The target is a DUF4942 domain-containing protein from Enterobacteriaceae, possibly a single domain of it: MDNVISTFQHLHASKNETFVTGIIDVFRKLSWDYKTNNPCRLGKKIILEGVLSINVSRNRYASVRTNAQNWINDLARAFCLIDKKNVPDSRIAEGSQYRDFINLNSYTLNGVFTCEWFTIKSFWKGSAHVTFTRPDLVDKINEIVASRYPDALPSRV

The starting design was a 94-residue minibinder: DVLDILDDFENFFRKVAQSLQDMISNGKKLSPKEIKKIQKNISKAVNIVRKEIEDELSKKGDGKKAKKIKKRFDKIKNKAEKKFSKLLKELSPQ

Predicted starting complex, target first:
Amino acid sequence: MDNVISTFQHLHASKNETFVTGIIDVFRKLSWDYKTNNPCRLGKKIILEGVLSINVSRNRYASVRTNAQNWINDLARAFCLIDKKNVPDSRIAEGSQYRDFINLNSYTLNGVFTCEWFTIKSFWKGSAHVTFTRPDLVDKINEIVASRYPDALPSRV
Amino acid sequence: DVLDILDDFENFFRKVAQSLQDMISNGKKLSPKEIKKIQKNISKAVNIVRKEIEDELSKKGDGKKAKKIKKRFDKIKNKAEKKFSKLLKELSPQ
């Protein structure tokens, strides 16, 4: 099995350029300006659109879209690799934890999801505000992106 | 319509049960505070759905159909709460 977690661990151990490419791929998904075809630096938070499927009928009801679960897993994995920590099994990874959090709160959408690397506040319009809790790691990630994209844009938020 | 509301409600319980079961399978334990918060959120969801059903039924004025729908709602709720009670006991610290 060639899962993304295992691939990152092997690539980090063997080559710096492959590690940088993996970080950039996360940015393509989560913090990219299509107008300039450049990444945006991470600030204190990012706003992700299309995270939740919202039943807009008579009773509001939220679920996490599969792609968004994967985006959150990938973001947490980037922090794990930068912090030189073991990447967790996908069953307990942060995206799966967030999905479980939303499943338990799908009618109320109340509370803030918390993990080691960030918090997520979720909104009825289907968006999520991801607030980073390790600014030292955010700085390291931004340095990696800047090494490949010296003209990276400032954070949007 | 009221049948869609009931289907969404059953789907909610299924997803909650699945998430609790996954936590059990992964050896997770929850603090009493976390368990109480989960129970509170489930209770809030039940109240939201009950209100939506009552509002929808009031539009039609069919008392006999309304009784059948409310009975089905209570049946779904009671079955789900019994299952959640068992799952939450397994997640409690020993």

The site centered on a helical stretch of the target between Q97 and T108, flanked by loop residues R58, N59, I92, N110 and G111. The binder lay against it with its first two helices. All structures and binding changes described here were computed, not measured in the lab.

The first step was E52I, in binder helix 2, where the glutamate packed against the target's N59. The variant ranked lower than the starting design. Isoleucine still touched N59, but the binder's E56 lost its salt bridge to the target's R58. A hydrocarbon side chain may be a poor partner for this polar loop.

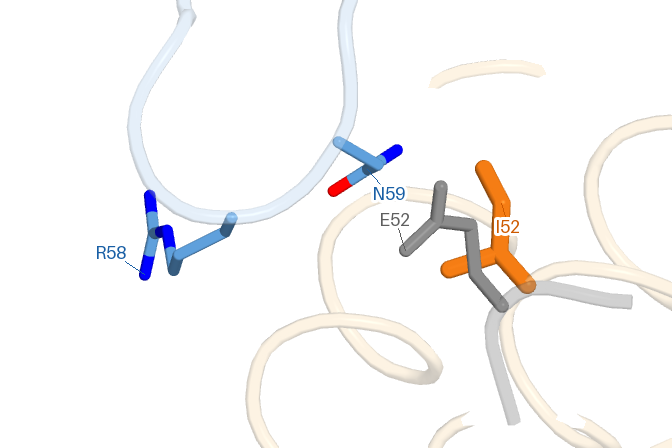
E52I near the target's R58 and N59, with the old side chain in gray, the new one in orange and target residues in blue. Only one of the repeated predictions is pictured each time, with dashes for its possible hydrogen bonds; the description keeps to bonds found in a majority of the models.

E52N replaced the same glutamate beside N59 with a shorter, neutral amide. Predicted binding was stronger, and this became the current lead. The asparagine formed a hydrogen bond to N59, which isoleucine could not offer. That probably outweighed a hydrogen bond lost between the binder's D8 and the target's N55.

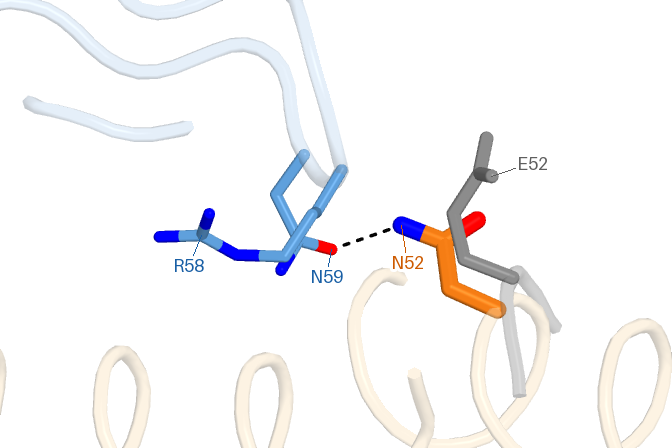
E52N beside the target's R58 and N59.

Next came I5Q+N41H+I48N. In the current lead, I5 packed on the target's N59, N41 hydrogen-bonded to N105, and I48 rested on Y107. The combination ranked far lower, and the binder could not be placed reliably. Losing hydrophobic packing or crowding the site at position 41 could be responsible, but the mutations cannot be judged separately.

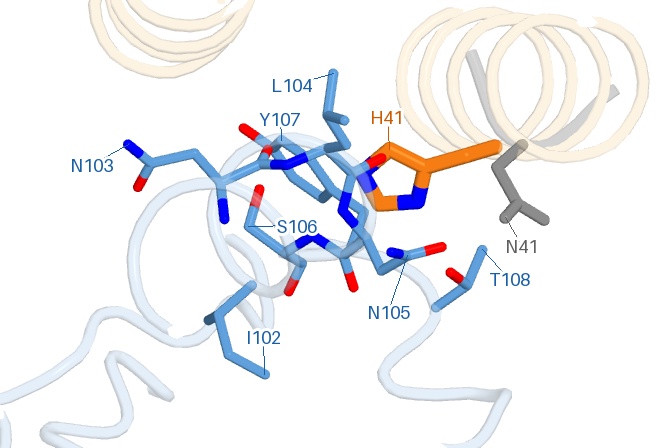
N41H, overlaid on the earlier pose, with target residues I102 through T108.

K15E reversed a charge in helix 1, at a lysine that only grazed the target's S63 and N103. It was predicted to diminish binding sharply. The glutamate still brushed N103, while the binder's D8 lost a hydrogen bond it had been making to the target's Y61. Added negative charge may be unwelcome here, although the contacts do not explain so large a drop.

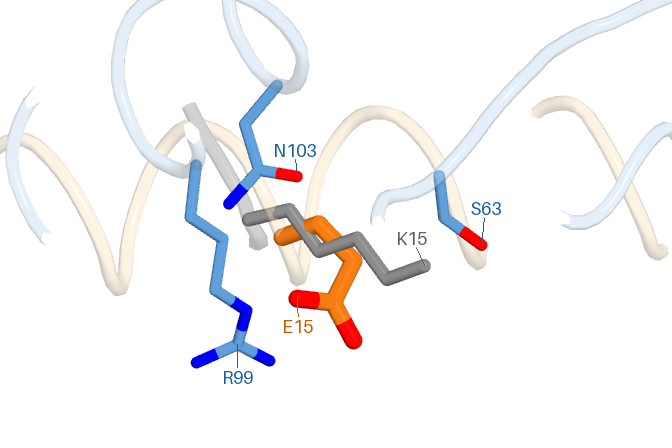
K15E with the target's S63, R99 and N103.

In D22E+K37T+I48G, the aspartate had formed a salt bridge with the target's R99 while lying close to the like-charged D100. K37 had no steady partner, and I48 packed on Y107. Predicted binding was much weaker, with no dependable docking arrangement. Glycine removes side-chain packing and tends to destabilize helices, making I48G a plausible but unproven cause.

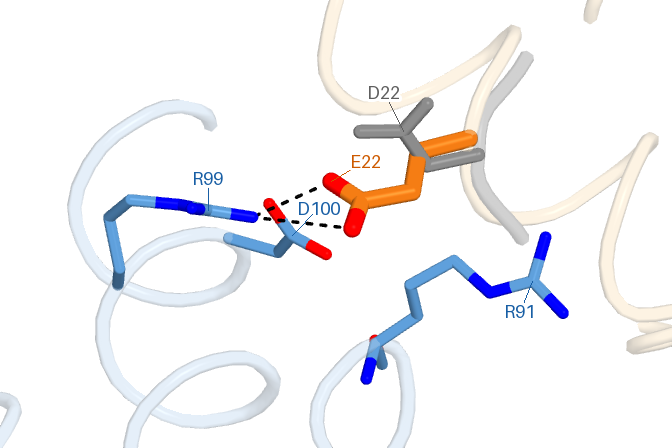
D22E near the target's R91, R99 and D100.

M23Y altered a helix 1 methionine that made only glancing contact with the target's D100 and L104. This step was predicted to boost binding and became the current lead, retaining E52N. Tyrosine packed against both residues, suggesting that its ring filled space the methionine had left open. The binder also gained packing from S19 to L104 and from D22 to D100, and its N41 hydrogen-bonded to the target's N110.

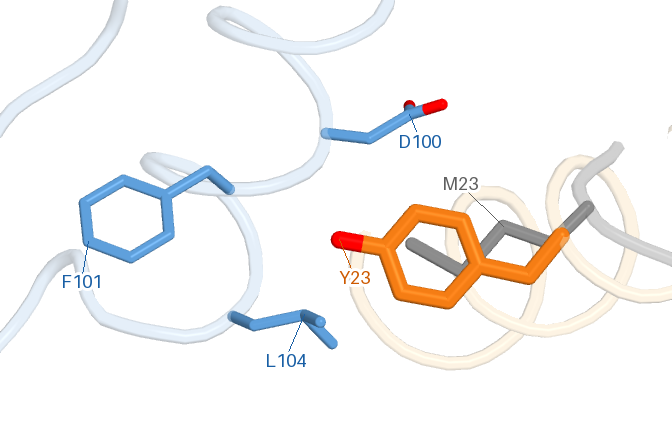
M23Y with the target's D100, F101 and L104.

D8L changed a helix 1 aspartate that both packed on and hydrogen-bonded to the target's Y61. The design ranked far lower. Its position on the target became uncertain, so no new contacts could be assigned. Leucine has neither charge nor hydrogen-bonding groups in its side chain, and this polar edge of the site may need them.

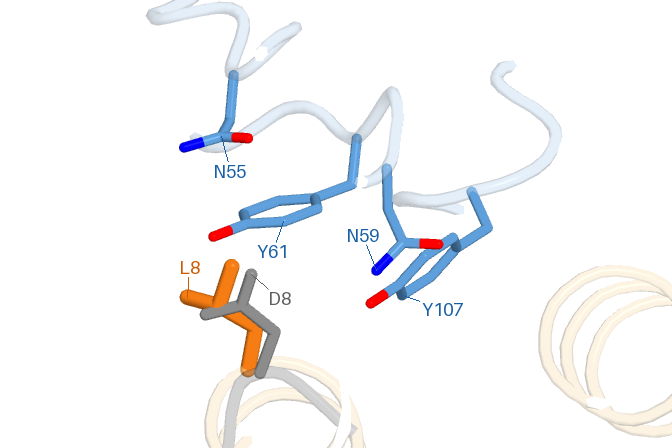
D8L, overlaid on the earlier pose, with the target's N55, N59, Y61 and Y107.

Nearer the binder's N-terminus, D4F replaced an aspartate that leaned on the target's R58. Predicted binding was essentially unchanged, and the current lead stayed. The phenylalanine found no steady contact, so the original one probably contributed little.

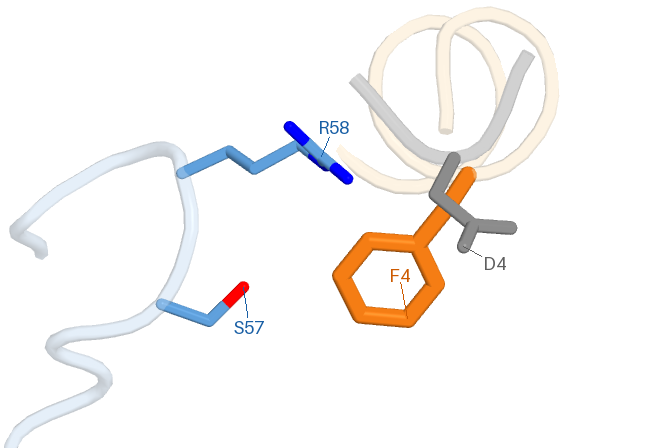
D4F near the target's S57 and R58.

The following step was D22R+V49H+D55E. The binder's D22 paired with the target's R99 but also pressed against the negative D100, V49 packed on Y107, and D55 had no regular partner. Together the mutations were predicted to strengthen binding, and all three entered the current lead. R22 formed a salt bridge with D100 at the price of sitting near the positive R99. H49 kept the contact with Y107, and E55 stayed out of the interface.

Elsewhere, the binder's K37 reached the target's G111, N41 traded its hydrogen bond with N105 for packing and a backbone hydrogen bond at L104, and D8 let go of Y61. Better charge pairing at D100 is an attractive explanation, but no mutation was isolated.

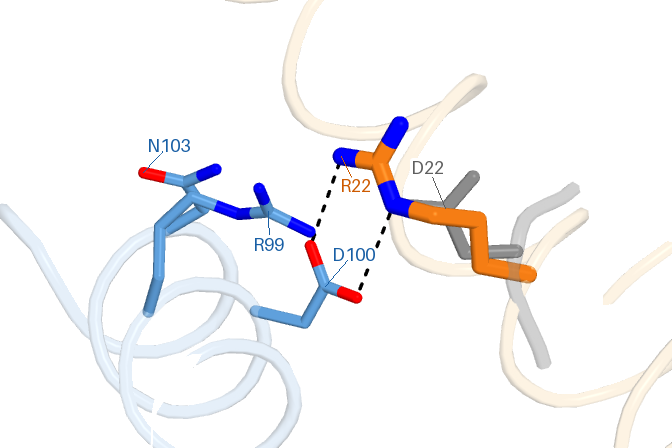
D22R with the target's R99, D100 and N103.

S19F+L20V+A45Q changed the middle of the interface. S19 had hydrogen-bonded to the target's D100 and N103 and packed on D100 and L104, while L20 touched L104 and A45 touched Y107. Predicted binding was far weaker, and no trustworthy pose emerged. Replacing two small residues with bulky ones may have pushed the helices off the target, and phenylalanine could not supply the serine's hydrogen bonds.

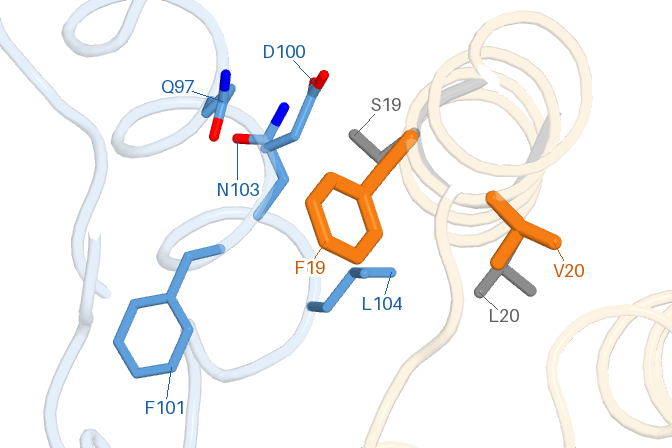
S19F and L20V, overlaid on the earlier pose, with the target's Q97, D100, F101, N103 and L104.

V16F enlarged a helix 1 residue that packed on the target's L104. It ranked about level with the current lead and was not kept. Phenylalanine met the same leucine, while the binder's N41 lost a hydrogen bond to the target's T108. There seemed to be room for a ring, but little to gain from it.

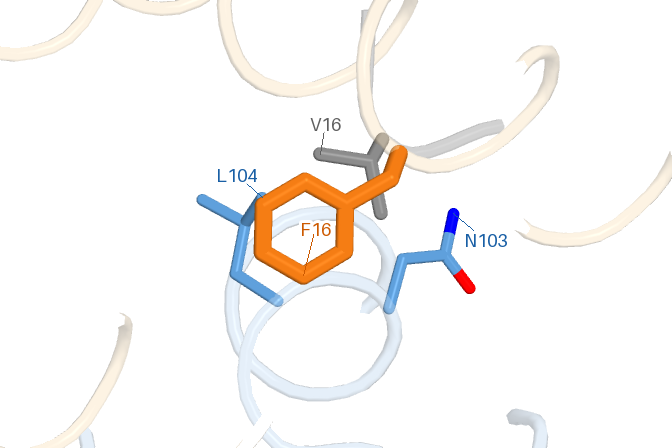
V16F beside the target's N103 and L104.

In D1E+L20K+Y23E, the terminal aspartate had merely skimmed the target's R58, whereas L20 packed on L104 and Y23 on D100 and L104. This set was predicted to weaken binding greatly. E1 still skimmed R58, but K20 and E23 made no steady contact, and S19 lost its hydrogen bonds and its packing on L104. New hydrogen bonds from the binder's N41, H49 and N52 did not compensate. Charged side chains were probably unsuited to covering the hydrophobic L104, and E23 may also have been repelled by D100.

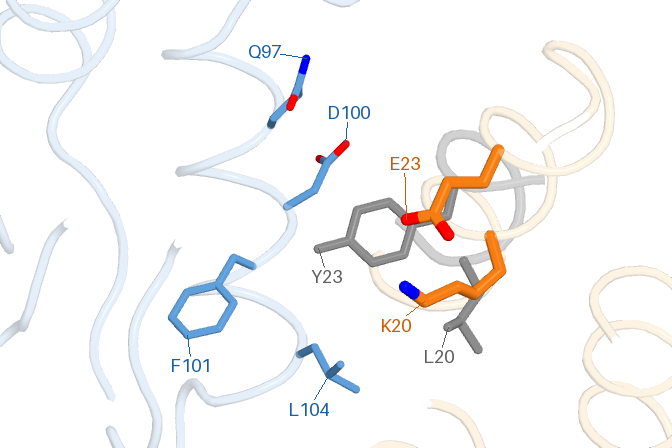
Y23E and L20K with the target's Q97, D100, F101 and L104.

I5Y+L20I+R22I changed three helix 1 residues: I5 on the target's R58, L20 on L104, and R22 in its salt bridge with D100. The variant ranked lower. Each replacement packed on the same partner, but the salt bridge was gone, and the binder's N41 shifted from L104 back to N105. The missing charge pair may have mattered, though the other two mutations could share the blame.

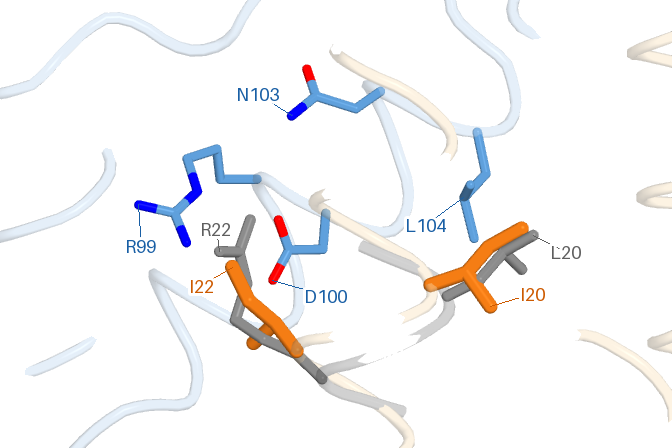
R22I and L20I with the target's R99, D100, N103 and L104.

Y23W put a larger ring in place of the tyrosine lying on the target's D100 and L104. Predicted binding was weaker. Tryptophan kept both contacts and reached F101 as well, but the binder's K37 left G111, and N41 exchanged L104 for N105, T108 and N110. The extra bulk may have nudged helix 2 into a less favorable position.

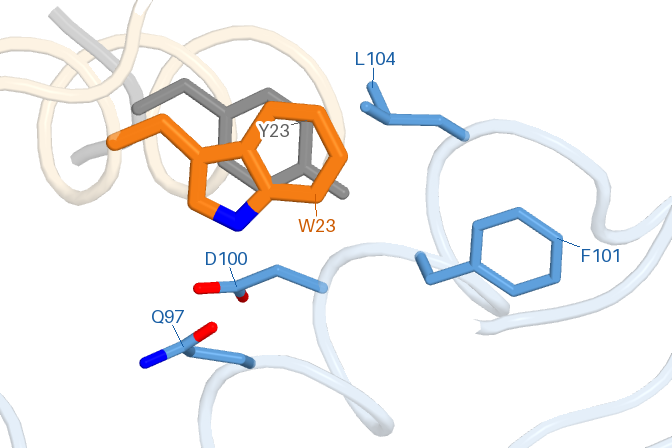
Y23W with the target's Q97, D100, F101 and L104.

I48L swapped one isomer for another where helix 2 packed against the target's N59 and Y107. The ranking hardly moved, so isoleucine stayed. Leucine made the same contacts, suggesting that branching mattered little. The binder's N52 also recovered its hydrogen bond to N59, which the current lead had lost.

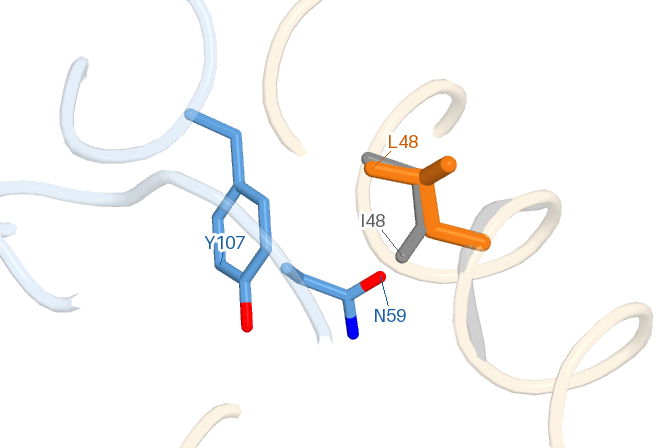
I48L with the target's N59 and Y107.

K40I removed the charge from a helix 2 lysine that lightly touched the target's T108 and N110. Predicted binding stayed about the same, and the mutation was dropped. Isoleucine only grazed T108, as expected at the rim of an interface. The binder's K37 gained contact with N110, while N41 lost its hydrogen bond to T108.

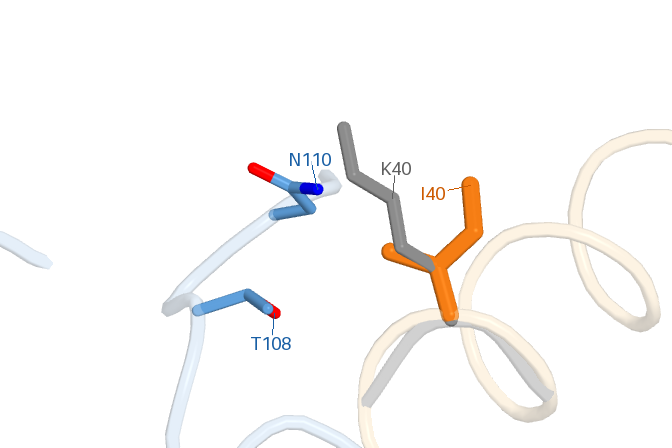
K40I near the target's T108 and N110.

I48K introduced a charge at the isoleucine packed on the target's N59 and Y107. This variant ranked alongside the current lead and did not replace it. Lysine touched both residues only lightly, and the binder's N52 again bonded to N59. Tight packing here therefore seemed dispensable, which cautions against blaming the earlier I48N and I48G combinations on lost packing alone.

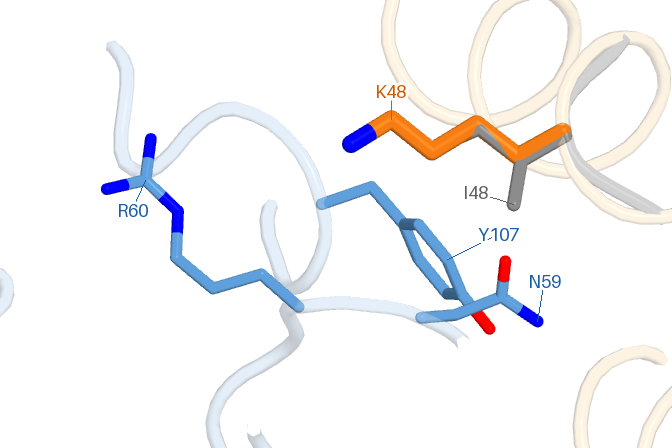
I48K with the target's N59, R60 and Y107.

K40R kept the positive charge of the lysine that skirted the target's T108 and N110. It left predicted binding much as it was and was not adopted. Arginine just reached T108, and the binder's K37 lost contact with G111. Like isoleucine, it probably sat too far out to matter.

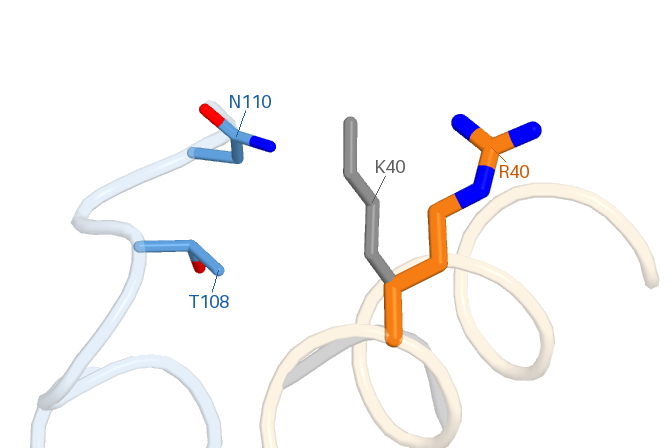
K40R near the target's T108 and N110.

The best design overall carried D22R+M23Y+V49H+E52N+D55E. It ranked far higher than the starting design, and its interface was predicted with confidence.

Its sequence was: DVLDILDDFENFFRKVAQSLQRYISNGKKLSPKEIKKIQKNISKAVNIHRKNIEEELSKKGDGKKAKKIKKRFDKIKNKAEKKFSKLLKELSPQ

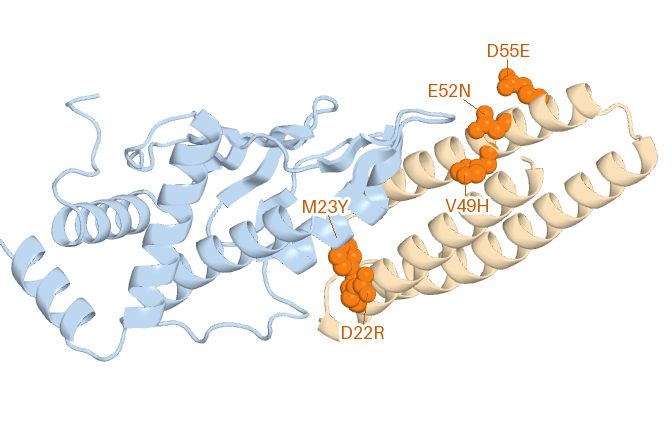
The whole final complex, with the target in pale blue, the binder in pale orange and side chains that differ from the start as orange spheres.

The predictions favor a binder that covers the target's L104 and Y107 and surrounds them with matched polar groups. In the best design, V16, L20, Y23 and I38 enclosed L104, while F12, K44, A45, I48 and H49 lay on Y107. At binder position 23, tyrosine was preferred to both methionine and tryptophan. Among the polar contacts, S19 bonded to the target's D100 and N103, R22 paired with D100, and N41 bonded to the backbone at L104 and S106 through T108. Beside the target's R58 and N59, the predictions favor aspartate at position 8, which ended in a salt bridge with R58, and asparagine at 52.

They argue against aliphatic replacements at binder positions 8 and 52 and against glutamate at 15. Less certainly, since the evidence came from combined mutations, they discourage charges at 20 and 23 and added bulk at 19, 41 and 45. Positions 4, 16, 40 and 48 tolerated the single substitutions tried, with no predicted gain.